Designing a minibinder against a thioredoxin-like fold domain

This site, on a thioredoxin-like fold domain-containing protein from Flavobacteriaceae, mixes aliphatic and aromatic side chains with acidic groups and the backbone of a β-strand. A binder has to cover the nonpolar surface while finding partners for any polar groups it takes away from water.

Target sequence: MLLDFTGWACVNCRKMEENVWSQPDVFLLLNEDFVIISLYIDDRNELPDEMQFNFQYPNGRIKTIKTIGEKWATFQSLNFSSASQPYYVLLSADGTLLNSPVQYTDTDTYKSWLQSGLKKFKENKISSQGYAF

Starting binder, 81 residues: QLYRFVVKANGKYLQVNGKADPKFADVAFNFYKNLYPGYEVKEKTESERKKYVELEKNGKKVYIEMDIDKDYNVTIKIKVQ

A model of the two together, with the target as the first chain:
């Protein structure tokens, strides 16, 4: 799967979608081989009351997480040490990282990155079958 | 069409919308379920186009349901109590 840390007000995120994701080779890869989980880190809509929570940062500061955007921005920071927008992560179904995360980039780099992640995913499946019995 | 999933707020729950066949929709369902590590599965039901889990940890309950219509519109709802 592809984690797409993005934003409603993110100009570079729209540029990636309009100029890179739209390219025939990239679009074909995304459309056939990936599930895209888009996480809008600037979403101002509130979480339901029961899902709002206090979060303590490593420096001891406490922040109440009240919005969808705050939830995903915190998730990005904790798991990937990143606040960048856009930010792209490739995971297998079990949450294994399939390539180093990438930020805003060009079509050739993004295409190669998707292909390398997909190759690693397929190799892991073949290896498991070859050793199981 | 891209298999793209986006979260929206409803005052009672989080709703995730996307478009995918059941196999690809299951990938999205498991991503959102796995946001609750260490929760015990208290109830689970599933069919080809519907999936439901109830998770619990220290008295906190999380309900996650998925429905896939005949046009492959996917709805995932997440509720905490």
């Amino acid at each position: 799967m592809l984690l797409d840390f993005t934003g409603w007000a993110c100009v570079n995120c729209r540029k990636m979608e309009e100029n890179v994701w739209s390219q025939p080779d990239v679009f074909l890869l995304l459309n056939e081989d990936f599930v895209i989980i888009s996480l809008y880190i600037d979403d101002r809509n509130e979480l339901p009351d029961e899902m709002q929570f206090n979060f303590q940062y490593p420096n001891g500061r406490i922040k109440t997480i009240k919005t969808i955007g705050e939830k995903w921005a915190t998730f990005q920071s904790l798991n990937f040490s990143s606040a960048s927008q856009p930010y792209y992560v490739l995971l297998s179904a079990d949450g294994t990282l399939l390539n180093s995360p990438v930020q805003y980039t060009d079509t050739d780099t993004y295409k190669s990155w998707l292909q390398s992640g997909l190759k690693k995913f397929k190799e892991n499946k073949i290896s498991s079958q070859g050793y199981a019995f | 069409q891209l298999y793209r999933f986006v979260v929206k707020a409803n005052g009672k729950y989080l709703q995730v919308n996307g478009k995918a066949d059941p196999k690809f929709a299951d990938v999205a369902f498991n991503f959102y379920k796995n946001l609750y590590p260490g929760y015990e599965v208290k109830e689970k039901t599933e069919s080809e186009r519907k999936k439901y889990v109830e998770l619990e940890k220290n008295g906190k309950k999380v309900y996650i349901e998925m429905d896939i219509d005949k046009d492959y519109n996917v709805t995932i709802k997440i509720k905490v109590q």

The structures and binding effects described here are computational estimates, which only experiments could confirm.

In the starting model, the binder's N-terminal segment runs alongside target Ile36 and Ser38, joined to them by backbone hydrogen bonds. Its first helix lies across target Met1, Val35, Trp72 and Phe75, and its second and sixth strands reach the area around target Met51. Each step mutates the parent, meaning the best design so far, and is compared with it.

Step 1. F31W leaves predicted affinity about the same. Binder Phe31, in the first helix, sits among target Met1, Leu3, Ile37, Leu39 and Phe75. Tryptophan keeps these neighbours except Leu39, so the site seems to accept a larger aromatic ring without rewarding it. The parent keeps Phe31.

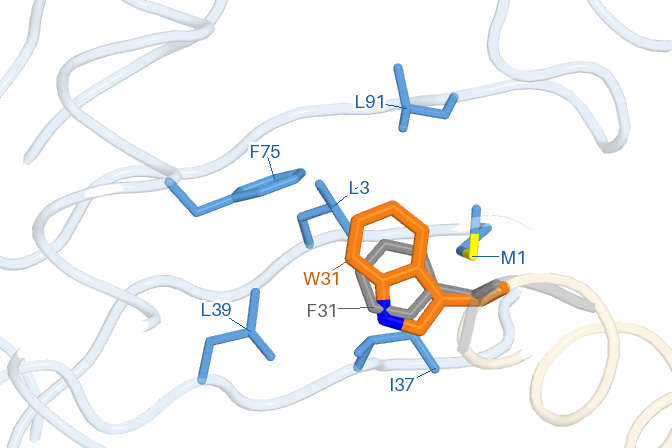
F31W near target Met1, Leu3, Ile37, Leu39 and Phe75, with the old side chain in gray, the new one in orange and target residues in blue. Each close-up shows one of several predicted models, with close polar atoms joined by dashes; the text follows the consensus of the predictions, so the two can differ.

Step 2. L2F/I78V ranks worse. In the binder's N-terminal loop, Phe2 meets the same target residues as leucine did: Trp21, Phe27, Leu30, Asn31 and Ile36. In the sixth strand, Val78 still touches target Met51. Binder Tyr3 and Ala9 even gain contacts with target Asn31 and Ile68, respectively. The contacts do not explain the decline, neither mutation can be singled out, and both are dropped.

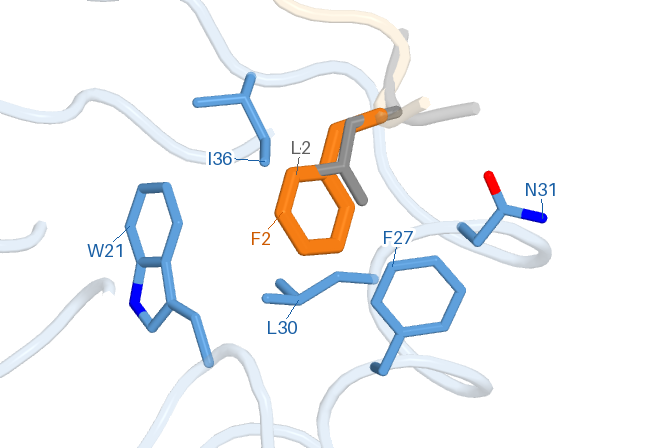
L2F among target Trp21, Phe27, Leu30, Asn31 and Ile36.

Step 3. With T45D, the ranking hardly moves. Binder position 45, in the third strand, has no lasting contact with the target as either threonine or aspartate, so the added charge probably has little to act on. Thr45 stays.

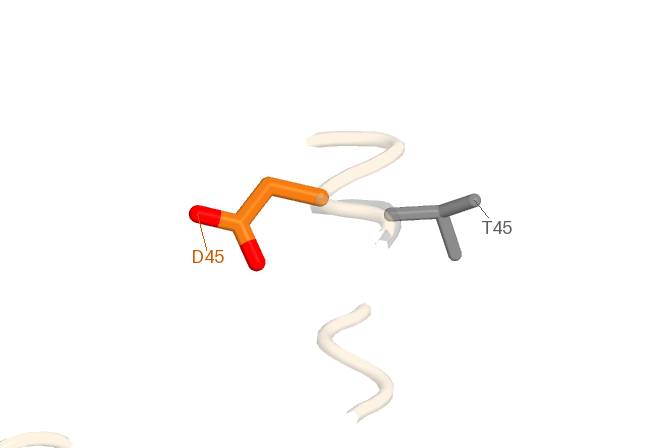
T45D, with no target residue near enough to be drawn.

Step 4. L2P is predicted to bind better. Binder Pro2 nestles against the same target patch as leucine, from Trp21 to Ile36. Binder Arg4 gains contact with target Trp21, and binder Phe24 with target Asp33 and Phe34, although binder Tyr3 loses its backbone hydrogen bonding to target Ile36. Proline's ring restricts the backbone while still offering a nonpolar surface, so it may hold this loop in a shape that suits the patch. This design becomes the parent.

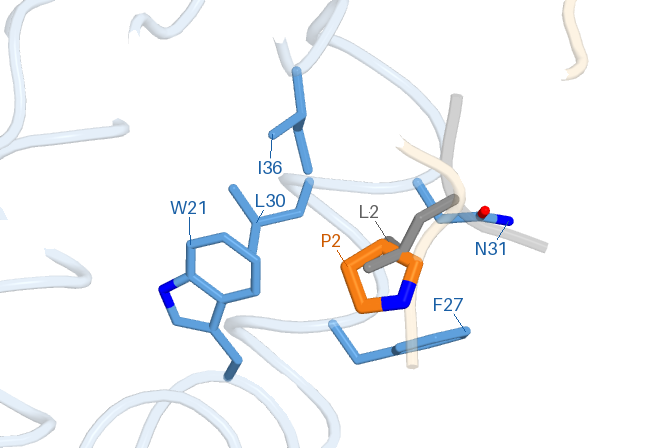
L2P beside target Trp21, Phe27, Leu30, Asn31 and Ile36.

Step 5. V27I makes no appreciable difference to predicted affinity. From the binder's first helix, valine and isoleucine both rest against target Met1 and Val35. The extra carbon finds no new partner, and Val27 is retained.

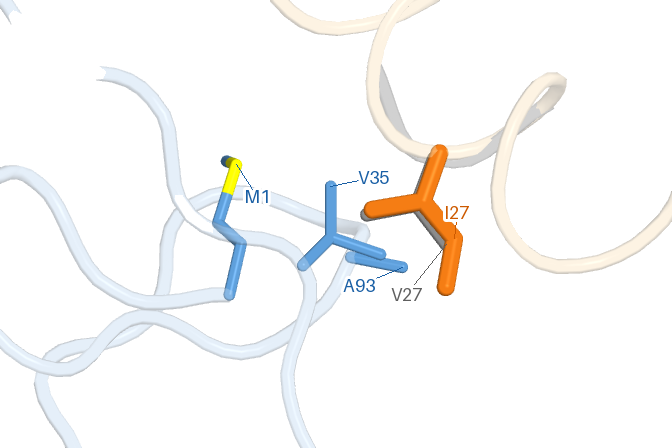
V27I near target Met1, Val35 and Ala93.

Step 6. Predicted affinity falls with L14E. Binder Leu14, in the second strand, covers target Leu47, Pro48 and Met51. Glutamate gives up Pro48 and forms a salt bridge with target Lys71, while binder Phe31 trades target Leu39 for Trp72. The ion pair apparently fails to repay the cost of placing a carboxylate against a nonpolar patch. Leu14 remains.

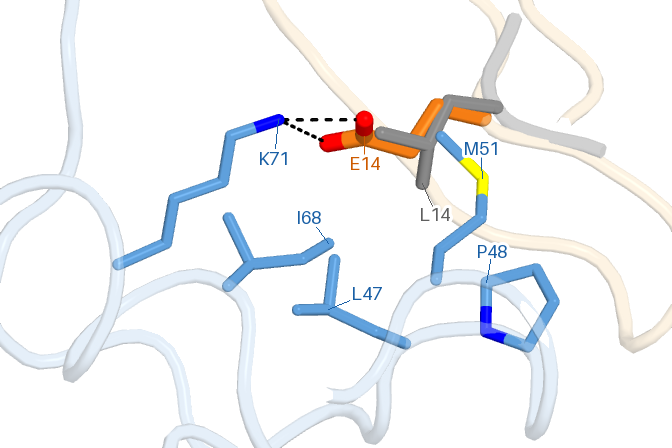
L14E with target Leu47, Pro48, Met51, Ile68 and Lys71.

Step 7. A9Y is expected to hurt binding. Binder Ala9, in the first strand, only grazes target Glu46 and Ile68, whereas tyrosine reaches target Pro48. That added contact does not account for the loss, though a bulky ring may be hard to accommodate here. The parent keeps alanine.

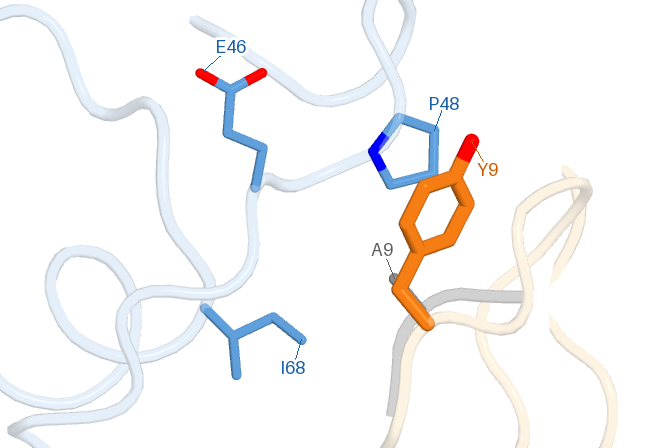
A9Y near target Glu46, Pro48 and Ile68.

Step 8. F24L ranks level with the parent. Binder Phe24, in the first helix, lies along target Glu32, Asp33, Phe34 and Val35, and leucine keeps only Val35. The ring's wider reach over this partly acidic stretch therefore seems to contribute little. The mutation is not carried forward.

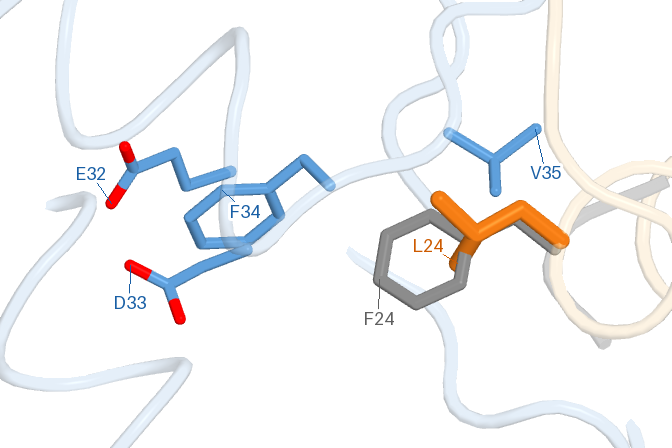
F24L beside target Glu32, Asp33, Phe34 and Val35.

Step 9. Q1G is predicted to bind about as well as the parent. The binder's N-terminal glutamine leans on target Glu17, while glycine merely brushes target Phe27. Removing the side chain has little effect, which suggests that it carries little of the interface. Gln1 stays.

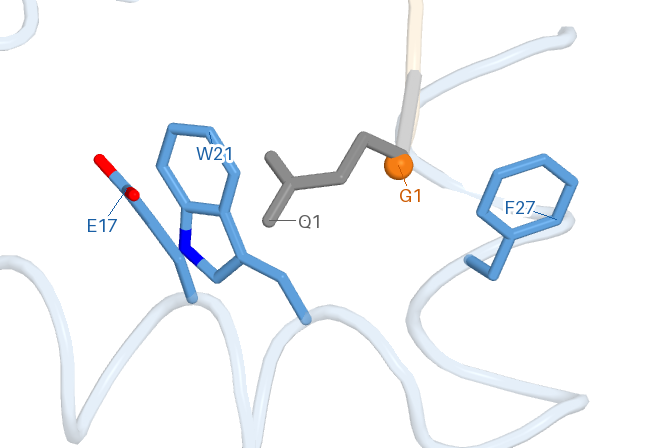
Q1G near target Glu17, Trp21 and Phe27.

Step 10. R4E/L35K ranks far worse, and the complex can no longer be modelled reliably. In the parent, binder Arg4 forms salt bridges from the N-terminal loop to target Asp4 and Glu17, despite the like charge of target Arg14 nearby. Binder Leu35, in the first helix, lies against target Trp72 and Phe75. Glutamate would face the acidic residues with a negative charge, and lysine would bring a charge into an aromatic patch. Either or both could be responsible, and both are discarded.

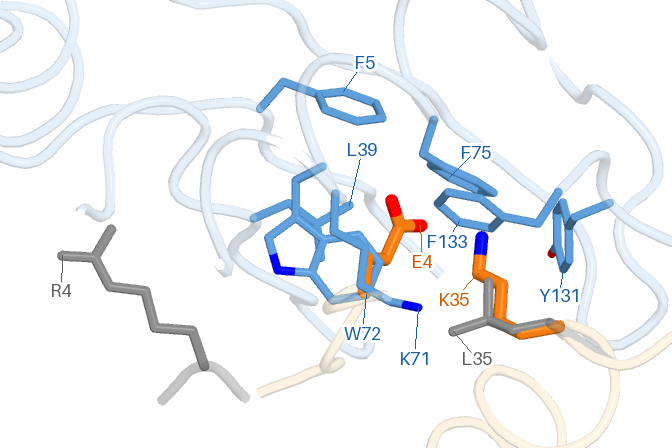
R4E/L35K laid onto the parent's pose, with target residues including Leu39, Lys71, Trp72 and Phe75.

Step 11. Predicted affinity falls sharply with A9T/L14R, again leaving no dependable model of the complex. Binder Thr9 would add a branched side chain where alanine skims target Glu46 and Ile68. Binder Arg14 would replace the leucine covering target Leu47, Pro48 and Met51 with a positive charge close to target Lys71. A poor fit for charge here would agree with step 6, but the threonine may also contribute. The parent is unchanged.

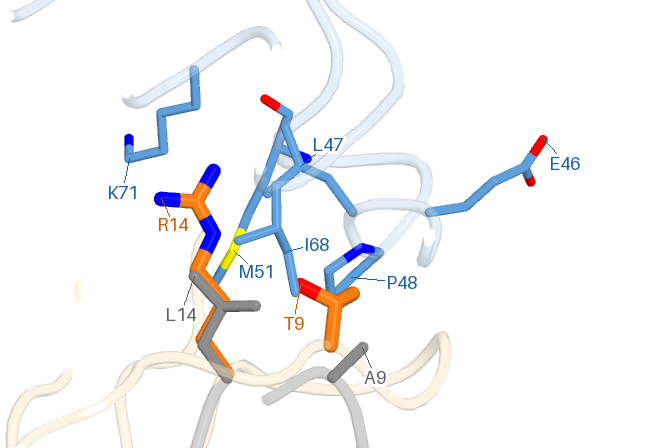
A9T/L14R laid onto the parent's pose, with target Glu46, Leu47, Pro48, Met51, Ile68 and Lys71.

Step 12. F24Y/V27L is expected to neither help nor hurt. On the binder's first helix, Tyr24 retains only target Val35, while Leu27 keeps Val35 and exchanges target Met1 for Ala93. Binder Phe31 gains target Trp72, and binder Arg4 loses target Trp21. Together with steps 5 and 8, this suggests some latitude at both positions. Neither mutation is kept.

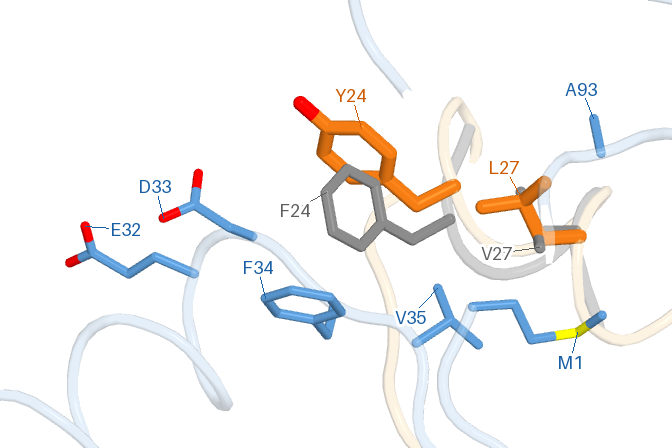
F24Y/V27L near target Met1, Glu32, Asp33, Phe34, Val35 and Ala93.

Step 13. R4K leaves the ranking essentially unchanged. Like arginine, binder Lys4 pairs with target Glu17 and lies along target Trp21, Ile36 and Ser38. It loses the salt bridge to target Asp4 but forms a hydrogen bond to target Tyr40. A long side chain with a positive tip seems to be enough, and Arg4 stays.

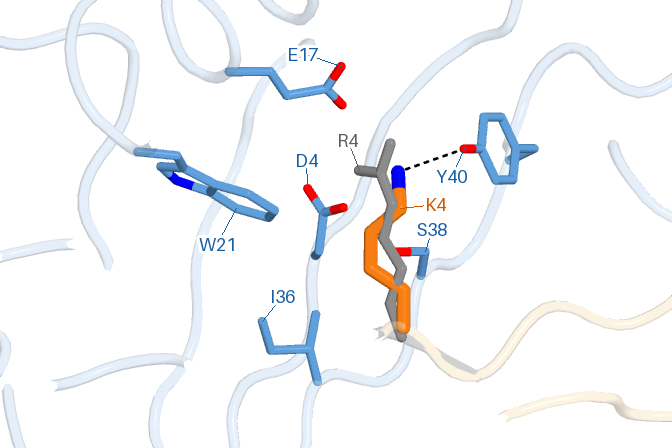
R4K among target Asp4, Glu17, Trp21, Ile36, Ser38 and Tyr40.

Step 14. Predicted affinity rises with F24K/Y32F, both in the binder's first helix. Lys24 keeps contact with target Val35 and, unlike the former phenylalanine, hydrogen-bonds to the backbone of target Asn31 and Glu32. Phe32 keeps tyrosine's contact with target Trp72 and adds target Ile37. Elsewhere, binder Tyr3 gains a backbone hydrogen bond to target Asn31, and binder Phe31 loses target Leu39. An amine suits exposed backbone carbonyls, and a ring without a hydroxyl is easier to bury, so either mutation could explain the gain. Both enter the new parent.

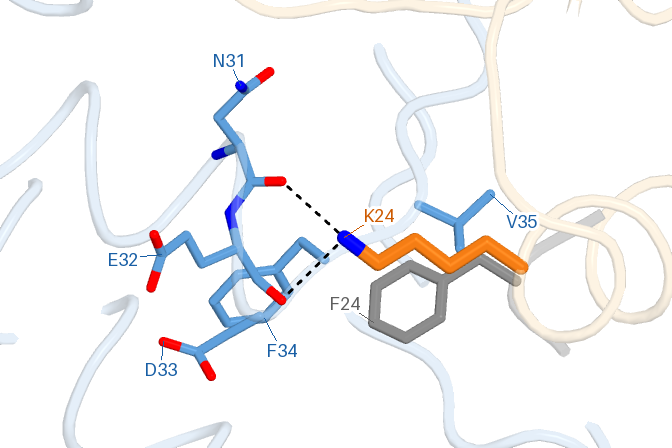
F24K beside target Asn31, Glu32, Asp33, Phe34 and Val35.

Step 15. I78L has little effect on predicted binding. Binder Ile78 rests on target Met51, which leucine only just reaches. The exact shape of this sixth-strand side chain seems to matter little, and isoleucine is retained.

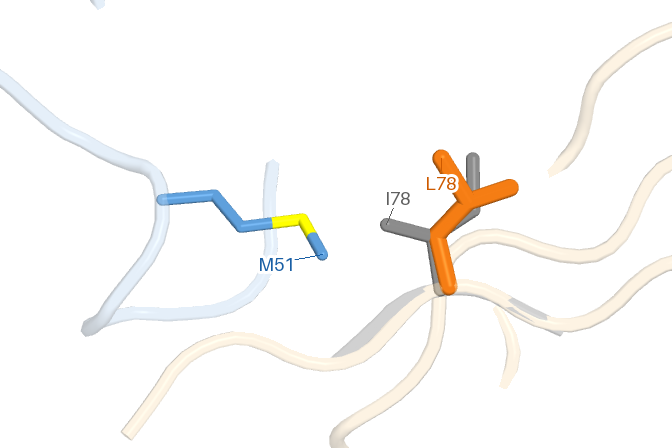
I78L near target Met51.

Step 16. V7Y/F31Y is predicted to bind worse. In the binder's first strand, Tyr7 keeps valine's contact with target Trp72, adds target Ile68 and hydrogen-bonds to target Lys71. Binder Tyr31 keeps target Met1, Leu3 and Ile37 but loses Phe75. Its hydroxyl may be unwelcome in a nonpolar site that accepted tryptophan, or Tyr7 may crowd its neighbours. The two effects cannot be separated, and both mutations are dropped.

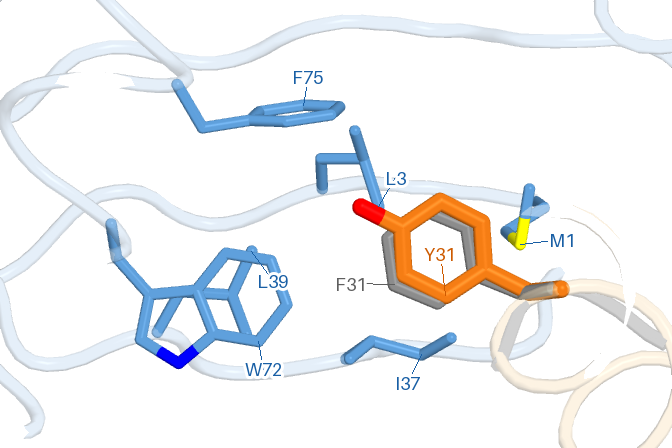
F31Y among target Met1, Leu3, Ile37, Leu39, Trp72 and Phe75.

Step 17. F5P ranks far worse. Binder Phe5, in the first strand, lies against target Val35 and Ile37, and its backbone hydrogen-bonds with that of target Ile36 and Ser38. Proline loses those bonds and makes only glancing contact with the strand. Binder Tyr3 also loses its bond to target Asn31, and binder Val6 its contact with target Tyr40. Proline lacks a backbone NH and fits poorly in a β-strand, so it probably breaks the pairing as well as removing the aromatic ring. Phe5 stays.

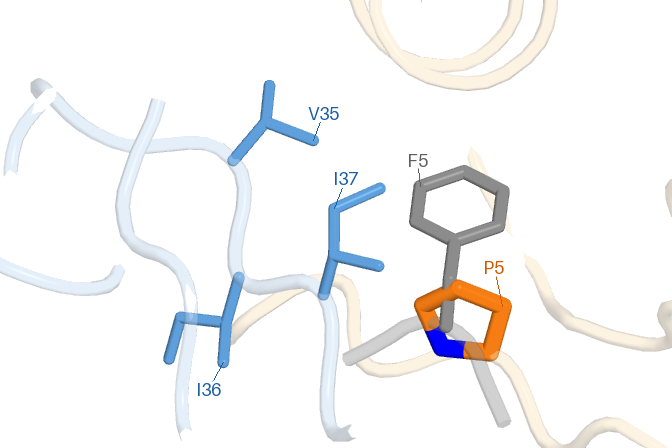
F5P beside target Val35, Ile36 and Ile37.

The best design is the parent from step 14, which carries L2P/F24K/Y32F. It is predicted to bind far better than the starting binder, and its interface is modelled with confidence.

Final binder: QPYRFVVKANGKYLQVNGKADPKKADVAFNFFKNLYPGYEVKEKTESERKKYVELEKNGKKVYIEMDIDKDYNVTIKIKVQ

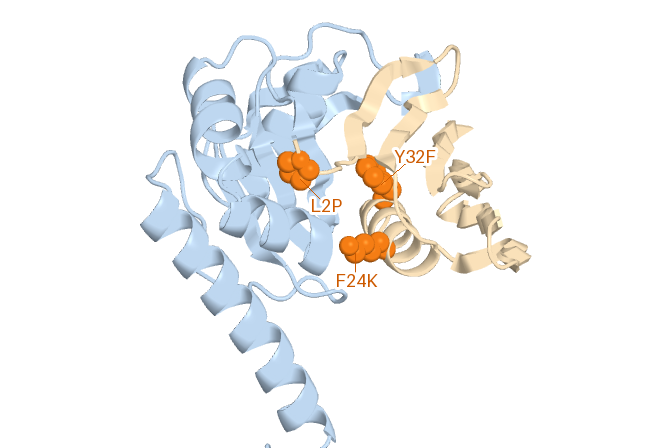
The whole final complex, with the target in pale blue, the binder in pale orange and the side chains that differ from the start as orange spheres.

For this target, the predictions favor a binder strand that pairs with the backbone of target Ile36 and Ser38, with binder Phe5 covering target Val35 and Ile37. Just ahead of that strand, they favor proline at binder position 2, against the patch around target Trp21 and Phe27. Arginine or lysine suits binder position 4, facing target Glu17.

Along the binder's first helix, the best design presents Phe31, Phe32 and Leu35 to the nonpolar surface around target Ile37, Trp72 and Phe75, while Lys24 reaches the backbone of target Asn31 and Glu32. The support for Lys24 and Phe32 applies to them as a pair. Binder position 14 favors nonpolar leucine over target Leu47, Pro48 and Met51. Binder positions 1, 27, 45 and 78 appear tolerant of the single mutations tried.

The predictions argue against proline at binder position 5, glutamate at 14 and tyrosine at 9. With less certainty, since these come from paired mutations, they also discourage an acid at 4, a positive charge at 14 or 35, and tyrosine at 7 or 31. An added salt bridge or a larger side chain does not by itself raise predicted affinity here.